The target was an aromatase/cyclase from Archangium, possibly a single domain of it.

Target sequence: METSVKNEIVIKQSPDIVYRCCTQVESWPQVFPTCLEVKQNAVNGNTREVIMEMTVSNAFGTNTIRSHRHYEHERQHIQFKMLTVPPQFAGMHGTWSVEPCEGGSRLVVIHTFEPAQPTAQAREELKRNVYVNTDQVLTHLKAWAERN

Starting minibinder sequence: MTIEEIEELLEALDEADRRAREQGRPGLFDESDPAVKRAARLSIKLLGTDDFLYDPAAVRSNLREQLRRKRRQ

Predicted structure:
């Protein structure tokens, strides 16, 4: 049974710059303390469809994860689906969206996932950890985007 | 694209990337920067898109793969 977590943050920067912070993943190891390394490759030469491989160290341990990302630059929207997940998860997918708003931009991130352990307690613990981890990521992204 | 065109575009992308890093903005291109404008013009001319602004790593990887294939022909 899938569950969703929504995070959002207001960033005092143009939507285009905020969106580019979400797409320029080669910079992430220098921005996010939990991101140790990252690379991505286009699928069949289409740079709007990528396979990303990222090594992260966070509340879920140190894991190298692979995901498929689909970019809709004109809508400032990203869909992703994990091809591999940390052991606490059976699967995950989600979206990143940037919208203009008063004061700059609103960045919205939705994670939809299934716990590896199908208990209510495990589900609620994972929802909390995903929310906290994502909030920390968005805080670093905000600081990065607002410096530029 | 010819080998020379791919090499010229890769050089332009590398220059834009160096400028962004010098400004403390690795990968966040300033579109008013002449180096970024040059990379954008070449990207549109040779690739039909300026998608490097969003994901320069994927664009560079794709170009390097094309260069590798052409050098083996």
């Amino acid at each position: 049974m899938e569950t969703s977590v929504k995070n959002e943050i207001v960033i005092k920067q143009s939507p285009d710059i905020v969106y580019r912070c979400c797409t320029q993943v080669e910079s992430w190891p220098q921005v996010f303390p939990t991101c140790l390394e990252v690379k991505q490759n286009a699928v069949n030469g289409n740079t709007r469809e990528v396979i990303m491989e990222m090594t992260v160290s966070n509340a879920f341990g140190t894991n190298t994860i692979r995901s498929h990302r689909h970019y809709e630059h004109e809508r400032q929207h990203i869909q992703f689906k994990m091809l591999t997940v940390p052991p606490q998860f059976a699967g995950m997918h989600g979206t990143w969206s940037v919208e203009p708003c008063e004061g700059g931009s609103r960045l919205v991130v939705i994670h939809t996932f299934e716990p590896a352990q199908p208990t209510a307690q495990a589900r609620e613990e994972l929802k909390r950890n995903v929310y906290v981890n994502t909030d920390q990521v968005l805080t670093h992204l905000k600081a990065w985007a607002e410096r530029n | 694209m010819t080998i020379e065109e791919i090499e010229e575009l890769l050089e332009a992308l590398d220059e834009a990337d160096r400028r962004a890093r010098e400004q403390g903005r690795p990968g966040l291109f300033d579109e008013s920067d002449p180096a970024v404008k040059r990379a954008a013009r070449l990207s549109i001319k040779l690739l039909g898109t300026d998608d490097f602004l969003y994901d320069p790593a994927a664009v560079r990887s794709n170009l390097r793969e094309q260069l590798r294939r052409k050098r083996r022909q």

All structures and outcomes here were computed, not measured in an experiment.

## Variant 1: Val59Thr

Val59, in the binder's third helix, rested against the target's Thr47. With Val59Thr, the prediction was essentially unchanged, and the starting design remained the running best. The similarly sized threonine only grazed Thr47, suggesting that this packing mattered little.

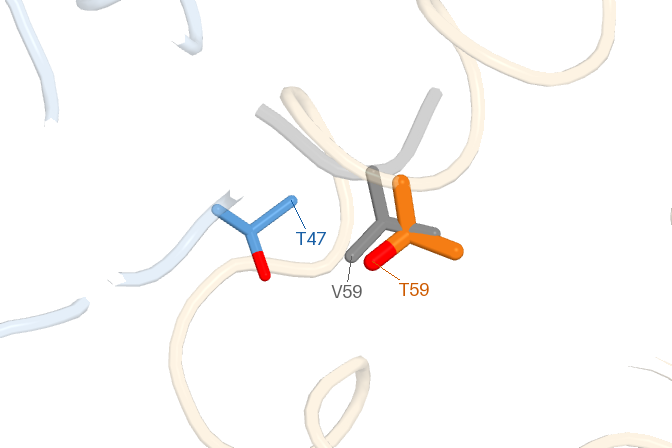
Val59Thr beside target Thr47, with the old side chain gray, the new one orange and target residues blue. Each close-up shows one of several predicted models, with close polar atoms joined by dashes; some don't hold up in repeat predictions, and the text doesn't count them.

## Variant 2: Ala57Ser

In the same helix, Ala57 lay against the target's Glu26. Ala57Ser came out ahead in the prediction and became the running best. Serine kept that contact, and the binder's Tyr54 gained a hydrogen bond to target Asp16. A hydroxyl probably suited the neighboring carboxylate better than a methyl did.

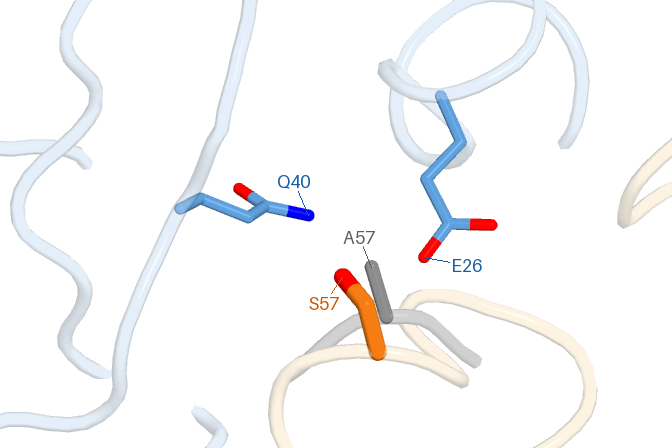
Ala57Ser with target Glu26 and Gln40.

## Variant 3: Asp55Asn/Ala58Gly

Loop residue Asp55 and helical Ala58 now only brushed the target around Gln40, Thr47 and Val50. Asp55Asn/Ala58Gly was predicted to bind more tightly, and both mutations were carried forward.

Asn55 packed against target Thr47 and hydrogen-bonded to its backbone, which Gly58 scarcely reached. The binder's Phe29 also gained a backbone hydrogen bond to target Arg20. Unlike aspartate, asparagine can donate a hydrogen bond, a plausible advantage here, but the two mutations' contributions could not be separated.

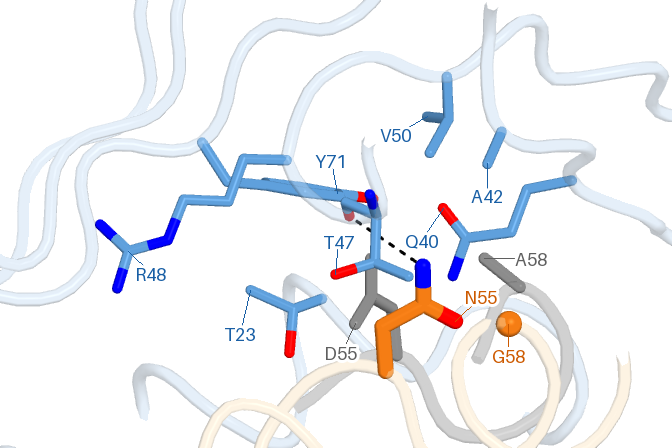
Asp55Asn/Ala58Gly with target residues including Gln40, Thr47 and Val50.

## Variant 4: Asn62Ser

Asn62, in the third helix, sat against the target's Gly45 and hydrogen-bonded to its backbone. Asn62Ser fell behind the running best in the prediction. Serine preserved both interactions, but the binder's Asn55 stopped packing on target Thr47, and Phe29 lost its bond to target Arg20. The shorter side chain may have altered how the binder settled.

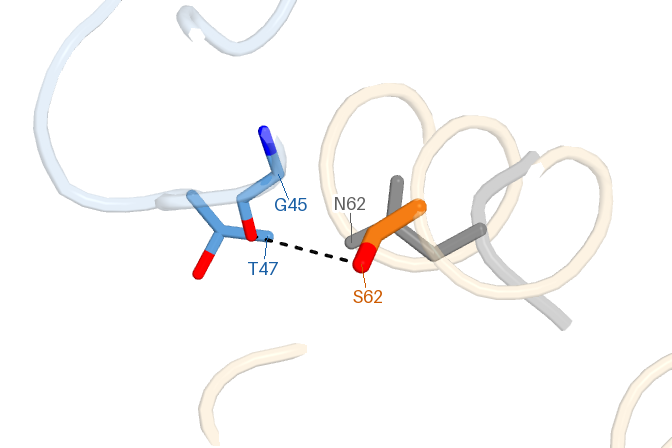
Asn62Ser with target Gly45 and Thr47.

## Variant 5: Asn55Ser

The binder's Asn55 held target Thr47 through packing and a backbone hydrogen bond. Predicted binding was much weaker with Asn55Ser. Serine made only glancing contact with Thr47 and its surroundings, probably because it was too short to stand in for the amide.

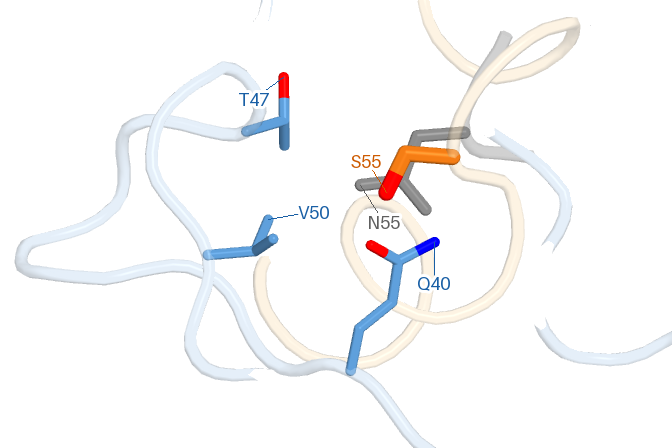
Asn55Ser with target Gln40, Thr47 and Val50.

## Variant 6: Arg25Gln

Arg25, in a binder loop, leaned on Asn148 at the target's C-terminus. Arg25Gln came out far ahead in the prediction and took over as the running best.

Gln25 had no lasting contact with the target. However, the binder's Pro26 gained packing against target Ala145 and Arg147, as did Leu28 against target Gln24. Removing a long, positive side chain near Arg147 may have let the loop seat better.

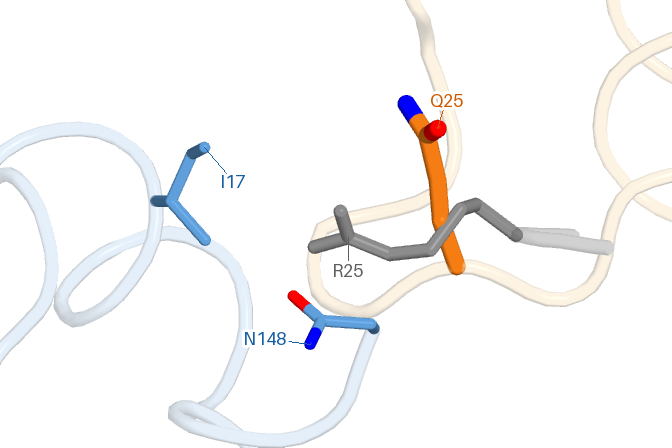
Arg25Gln with target Ile17 and Asn148.

## Variant 7: Phe29Trp

Phe29, in the same loop, hydrogen-bonded through its backbone to the target's Arg20. The Phe29Trp variant was predicted to bind much more weakly. That bond disappeared, and the binder's Pro26 left target Trp144, Ala145 and Arg147. The larger ring probably rearranged the loop, and new packing by the binder's Leu28 and Pro56 did not compensate.

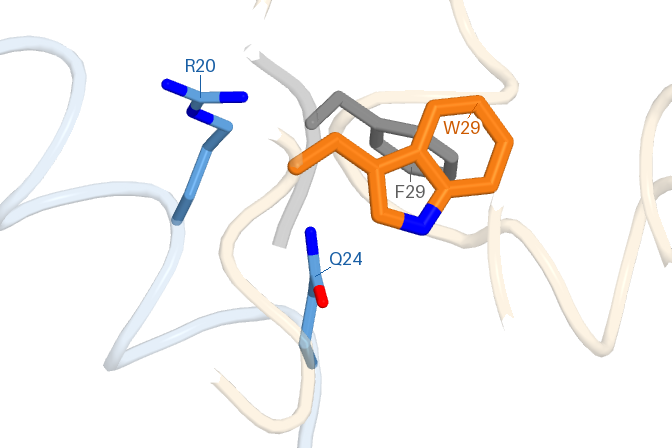
Phe29Trp with target Arg20 and Gln24.

## Variant 8: Glu31Gln

The binder's loop residue Glu31 formed a salt bridge with target Arg20 while lying near the like-charged target Asp16. Glu31Gln finished far behind in the prediction. Glutamine hardly touched either residue, and the binder's Pro26 lost target Ala145 and Arg147. The salt bridge was apparently worth more than relief from the repulsion.

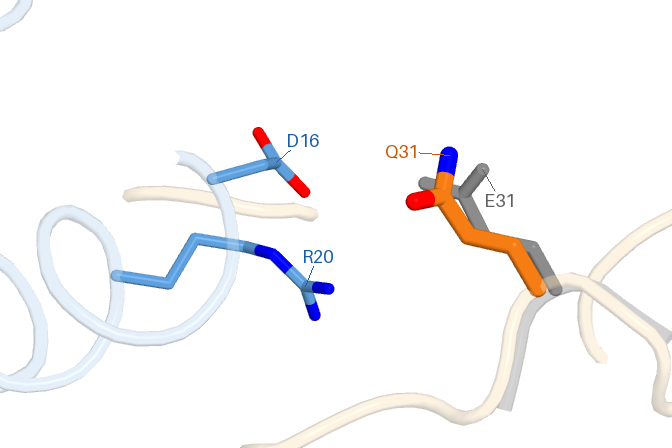
Glu31Gln with target Asp16 and Arg20.

## Variant 9: Glu31Arg/Asn55Leu

Binder Glu31 paired with target Arg20, and binder Asn55 bonded to the backbone of target Thr47. Glu31Arg/Asn55Leu was predicted to bind far more weakly, and no reliable pose emerged. Arginine would bring a positive charge toward Arg20, while leucine's side chain cannot hydrogen-bond. Either or both could have been responsible.

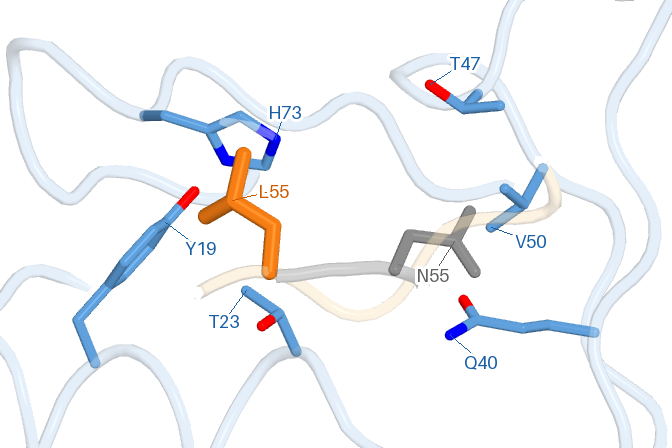
Asn55Leu, with the variant laid onto the earlier design's pose, near target Gln40, Thr47 and Val50.

## Variant 10: Pro26Gln

In the binder's loop, Pro26 nestled against target Trp144, Ala145 and Arg147. The prediction put Pro26Gln behind the running best. Glutamine still touched Trp144 and made hydrogen bonds to target Ser27 and Arg147, but the binder's Gly27 and Leu28 both let go of target Gln24. Proline's rigid ring may have kept these neighbors in position.

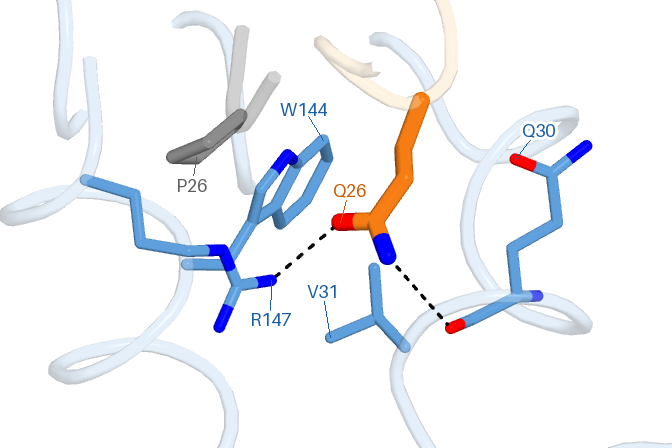
Pro26Gln, with the old binder laid onto the new pose, near target Gln30, Val31, Trp144 and Arg147.

## Variant 11: Tyr54Val

The binder's loop residue Tyr54 packed against target Tyr19, Arg20 and His73, hydrogen-bonded to Asp16 and made a backbone hydrogen bond to Thr23. With Tyr54Val, predicted binding dropped sharply, and the binder could not be placed with confidence. Valine probably could neither cover the surface under the ring nor replace the hydroxyl.

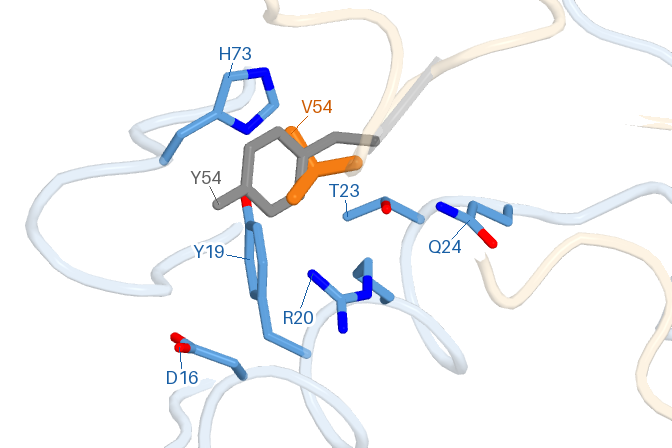
Tyr54Val with target residues including Asp16, Tyr19, Arg20 and His73.

## Variant 12: Asp51Ser

Asp51, in the same binder loop, made a salt bridge with the target's Arg48. Asp51Ser trailed far behind in the prediction and yielded no dependable pose. Serine is small and polar but uncharged, so the missing charge pair was the likely cause.

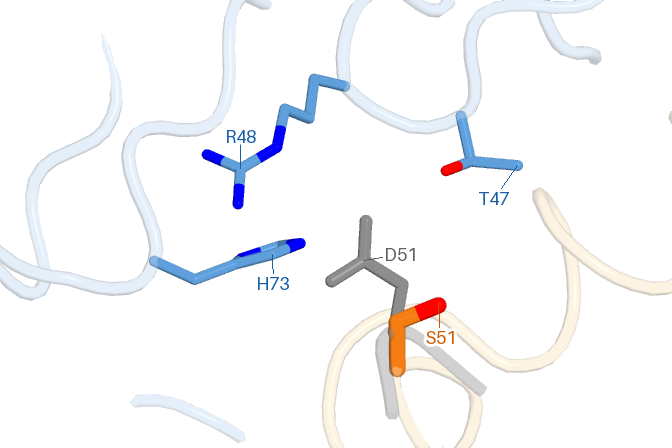
Asp51Ser with target Thr47, Arg48 and His73.

## Variant 13: Gly27Met/Tyr54Gln

Binder Gly27 made a backbone hydrogen bond to target Gln24, while Tyr54 lay across target Tyr19, Arg20 and His73. Gly27Met/Tyr54Gln was predicted to bind much more weakly.

The pose shifted, with Met27 packing against target Cys21, Gln24 and Trp144, and the binder's Pro26 losing its packing. Of tyrosine's partners, Gln54 retained only Thr23 and His73. Loss of the ring would fit the Tyr54Val result, although methionine may also have displaced the loop.

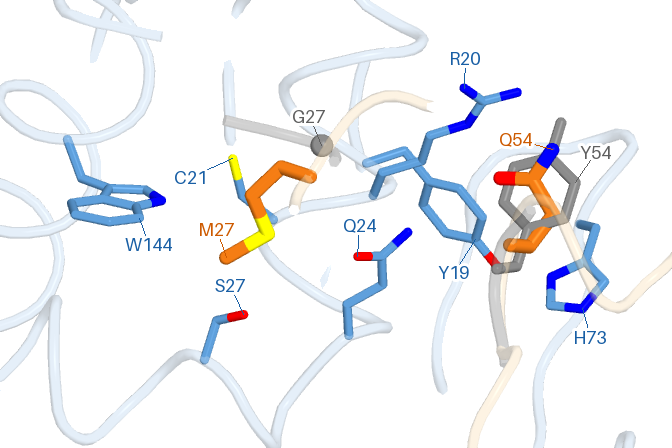
Gly27Met/Tyr54Gln with target residues including Tyr19, Arg20, Gln24, His73 and Trp144.

## Variant 14: Asp51Tyr

The binder's Asp51 supplied the negative partner for target Arg48. In the prediction, Asp51Tyr came out far behind, with its placement on the target uncertain. Since both a small and a large neutral side chain had fared poorly here, charge seemed to matter more than size.

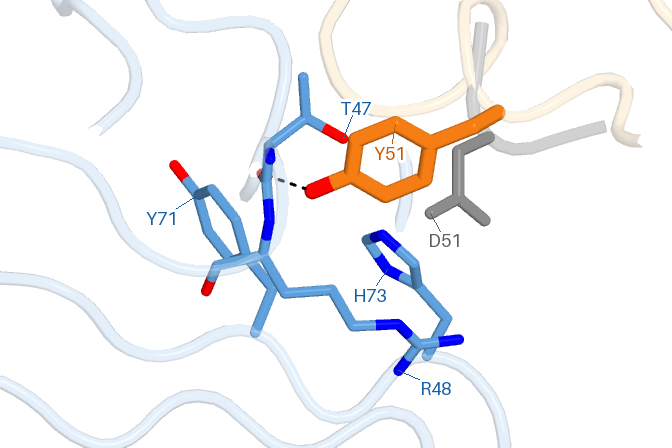
Asp51Tyr with target Thr47, Arg48, Tyr71 and His73.

## Variant 15: Gly27Ile/Glu31Gln

Binder Gly27 bonded through its backbone to target Gln24, and Glu31 formed the salt bridge to target Arg20. Predicted binding was weaker for Gly27Ile/Glu31Gln.

Ile27 kept the backbone bond and Gln31 hydrogen-bonded to target Asp16, but the salt bridge was gone, which probably accounted for the decline. The setback was milder than with Glu31Gln alone, so isoleucine may have offset some of it.

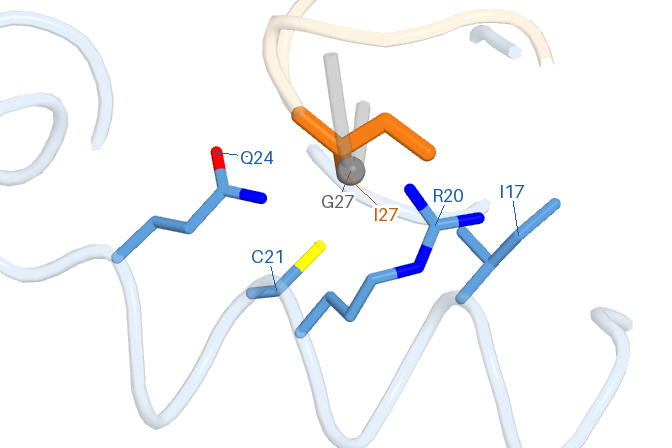
Gly27Ile with target Ile17, Arg20, Cys21 and Gln24.

## Variant 16: Leu53Phe

The binder's loop residue Leu53 packed on target Arg20 and made a backbone hydrogen bond to target Gln24. Leu53Phe was predicted to bind far more weakly. Phenylalanine kept both interactions, so its own contacts did not explain the result. The binder's Pro26 lost target Ala145 and Arg147, and Leu28 lost target Gln24, hinting that the extra bulk disturbed their loop.

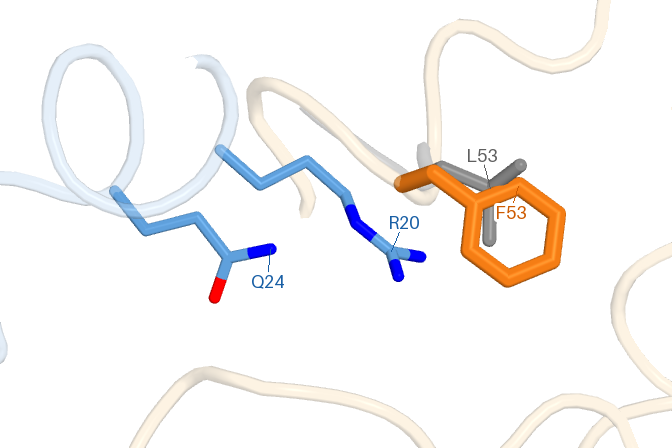
Leu53Phe with target Arg20 and Gln24.

## The final design and what the target wants

The best design overall was variant 6, carrying Arg25Gln/Asp55Asn/Ala57Ser/Ala58Gly. It had a confidently modelled interface and was predicted to bind much more tightly than the starting design.

Final sequence: MTIEEIEELLEALDEADRRAREQGQPGLFDESDPAVKRAARLSIKLLGTDDFLYNPSGVRSNLREQLRRKRRQ

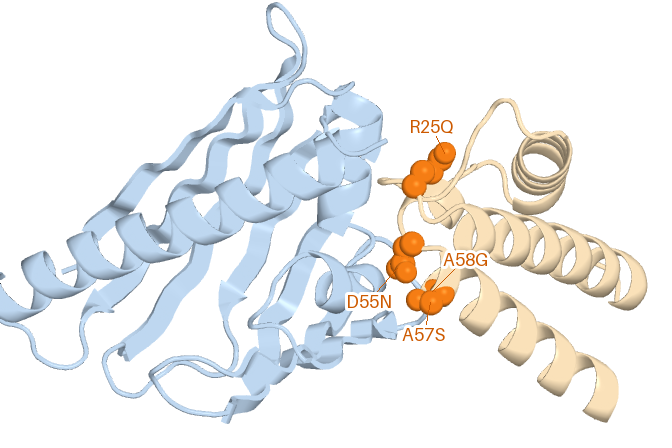
The final complex, with the target pale blue, the binder pale orange and side chains that differ from the start as orange spheres.

The predictions favored a binder with two acidic anchors, Glu31 facing target Arg20 and Asp51 facing target Arg48. Between them, they favored tyrosine at binder position 54, spanning target Tyr19, Arg20 and His73 and hydrogen-bonding to Asp16.

Polar side chains suited the adjoining stretch: Asn55 and Asn62 reached the target backbone at Thr47 and Gly45, and Ser57 hydrogen-bonded to target Glu26 in the final model. In the binder's other contact loop, the predictions preferred glutamine over arginine at position 25, and proline at 26 against target Trp144, Ala145 and Arg147.

The changes to avoid, by these predictions, were neutralizing either acidic anchor, removing the Tyr54 ring, shortening Asn55 or Asn62 to serine, and enlarging Phe29 or Leu53. New contacts generally did not pay when they came at the expense of a salt bridge or the seating of the Pro26 loop.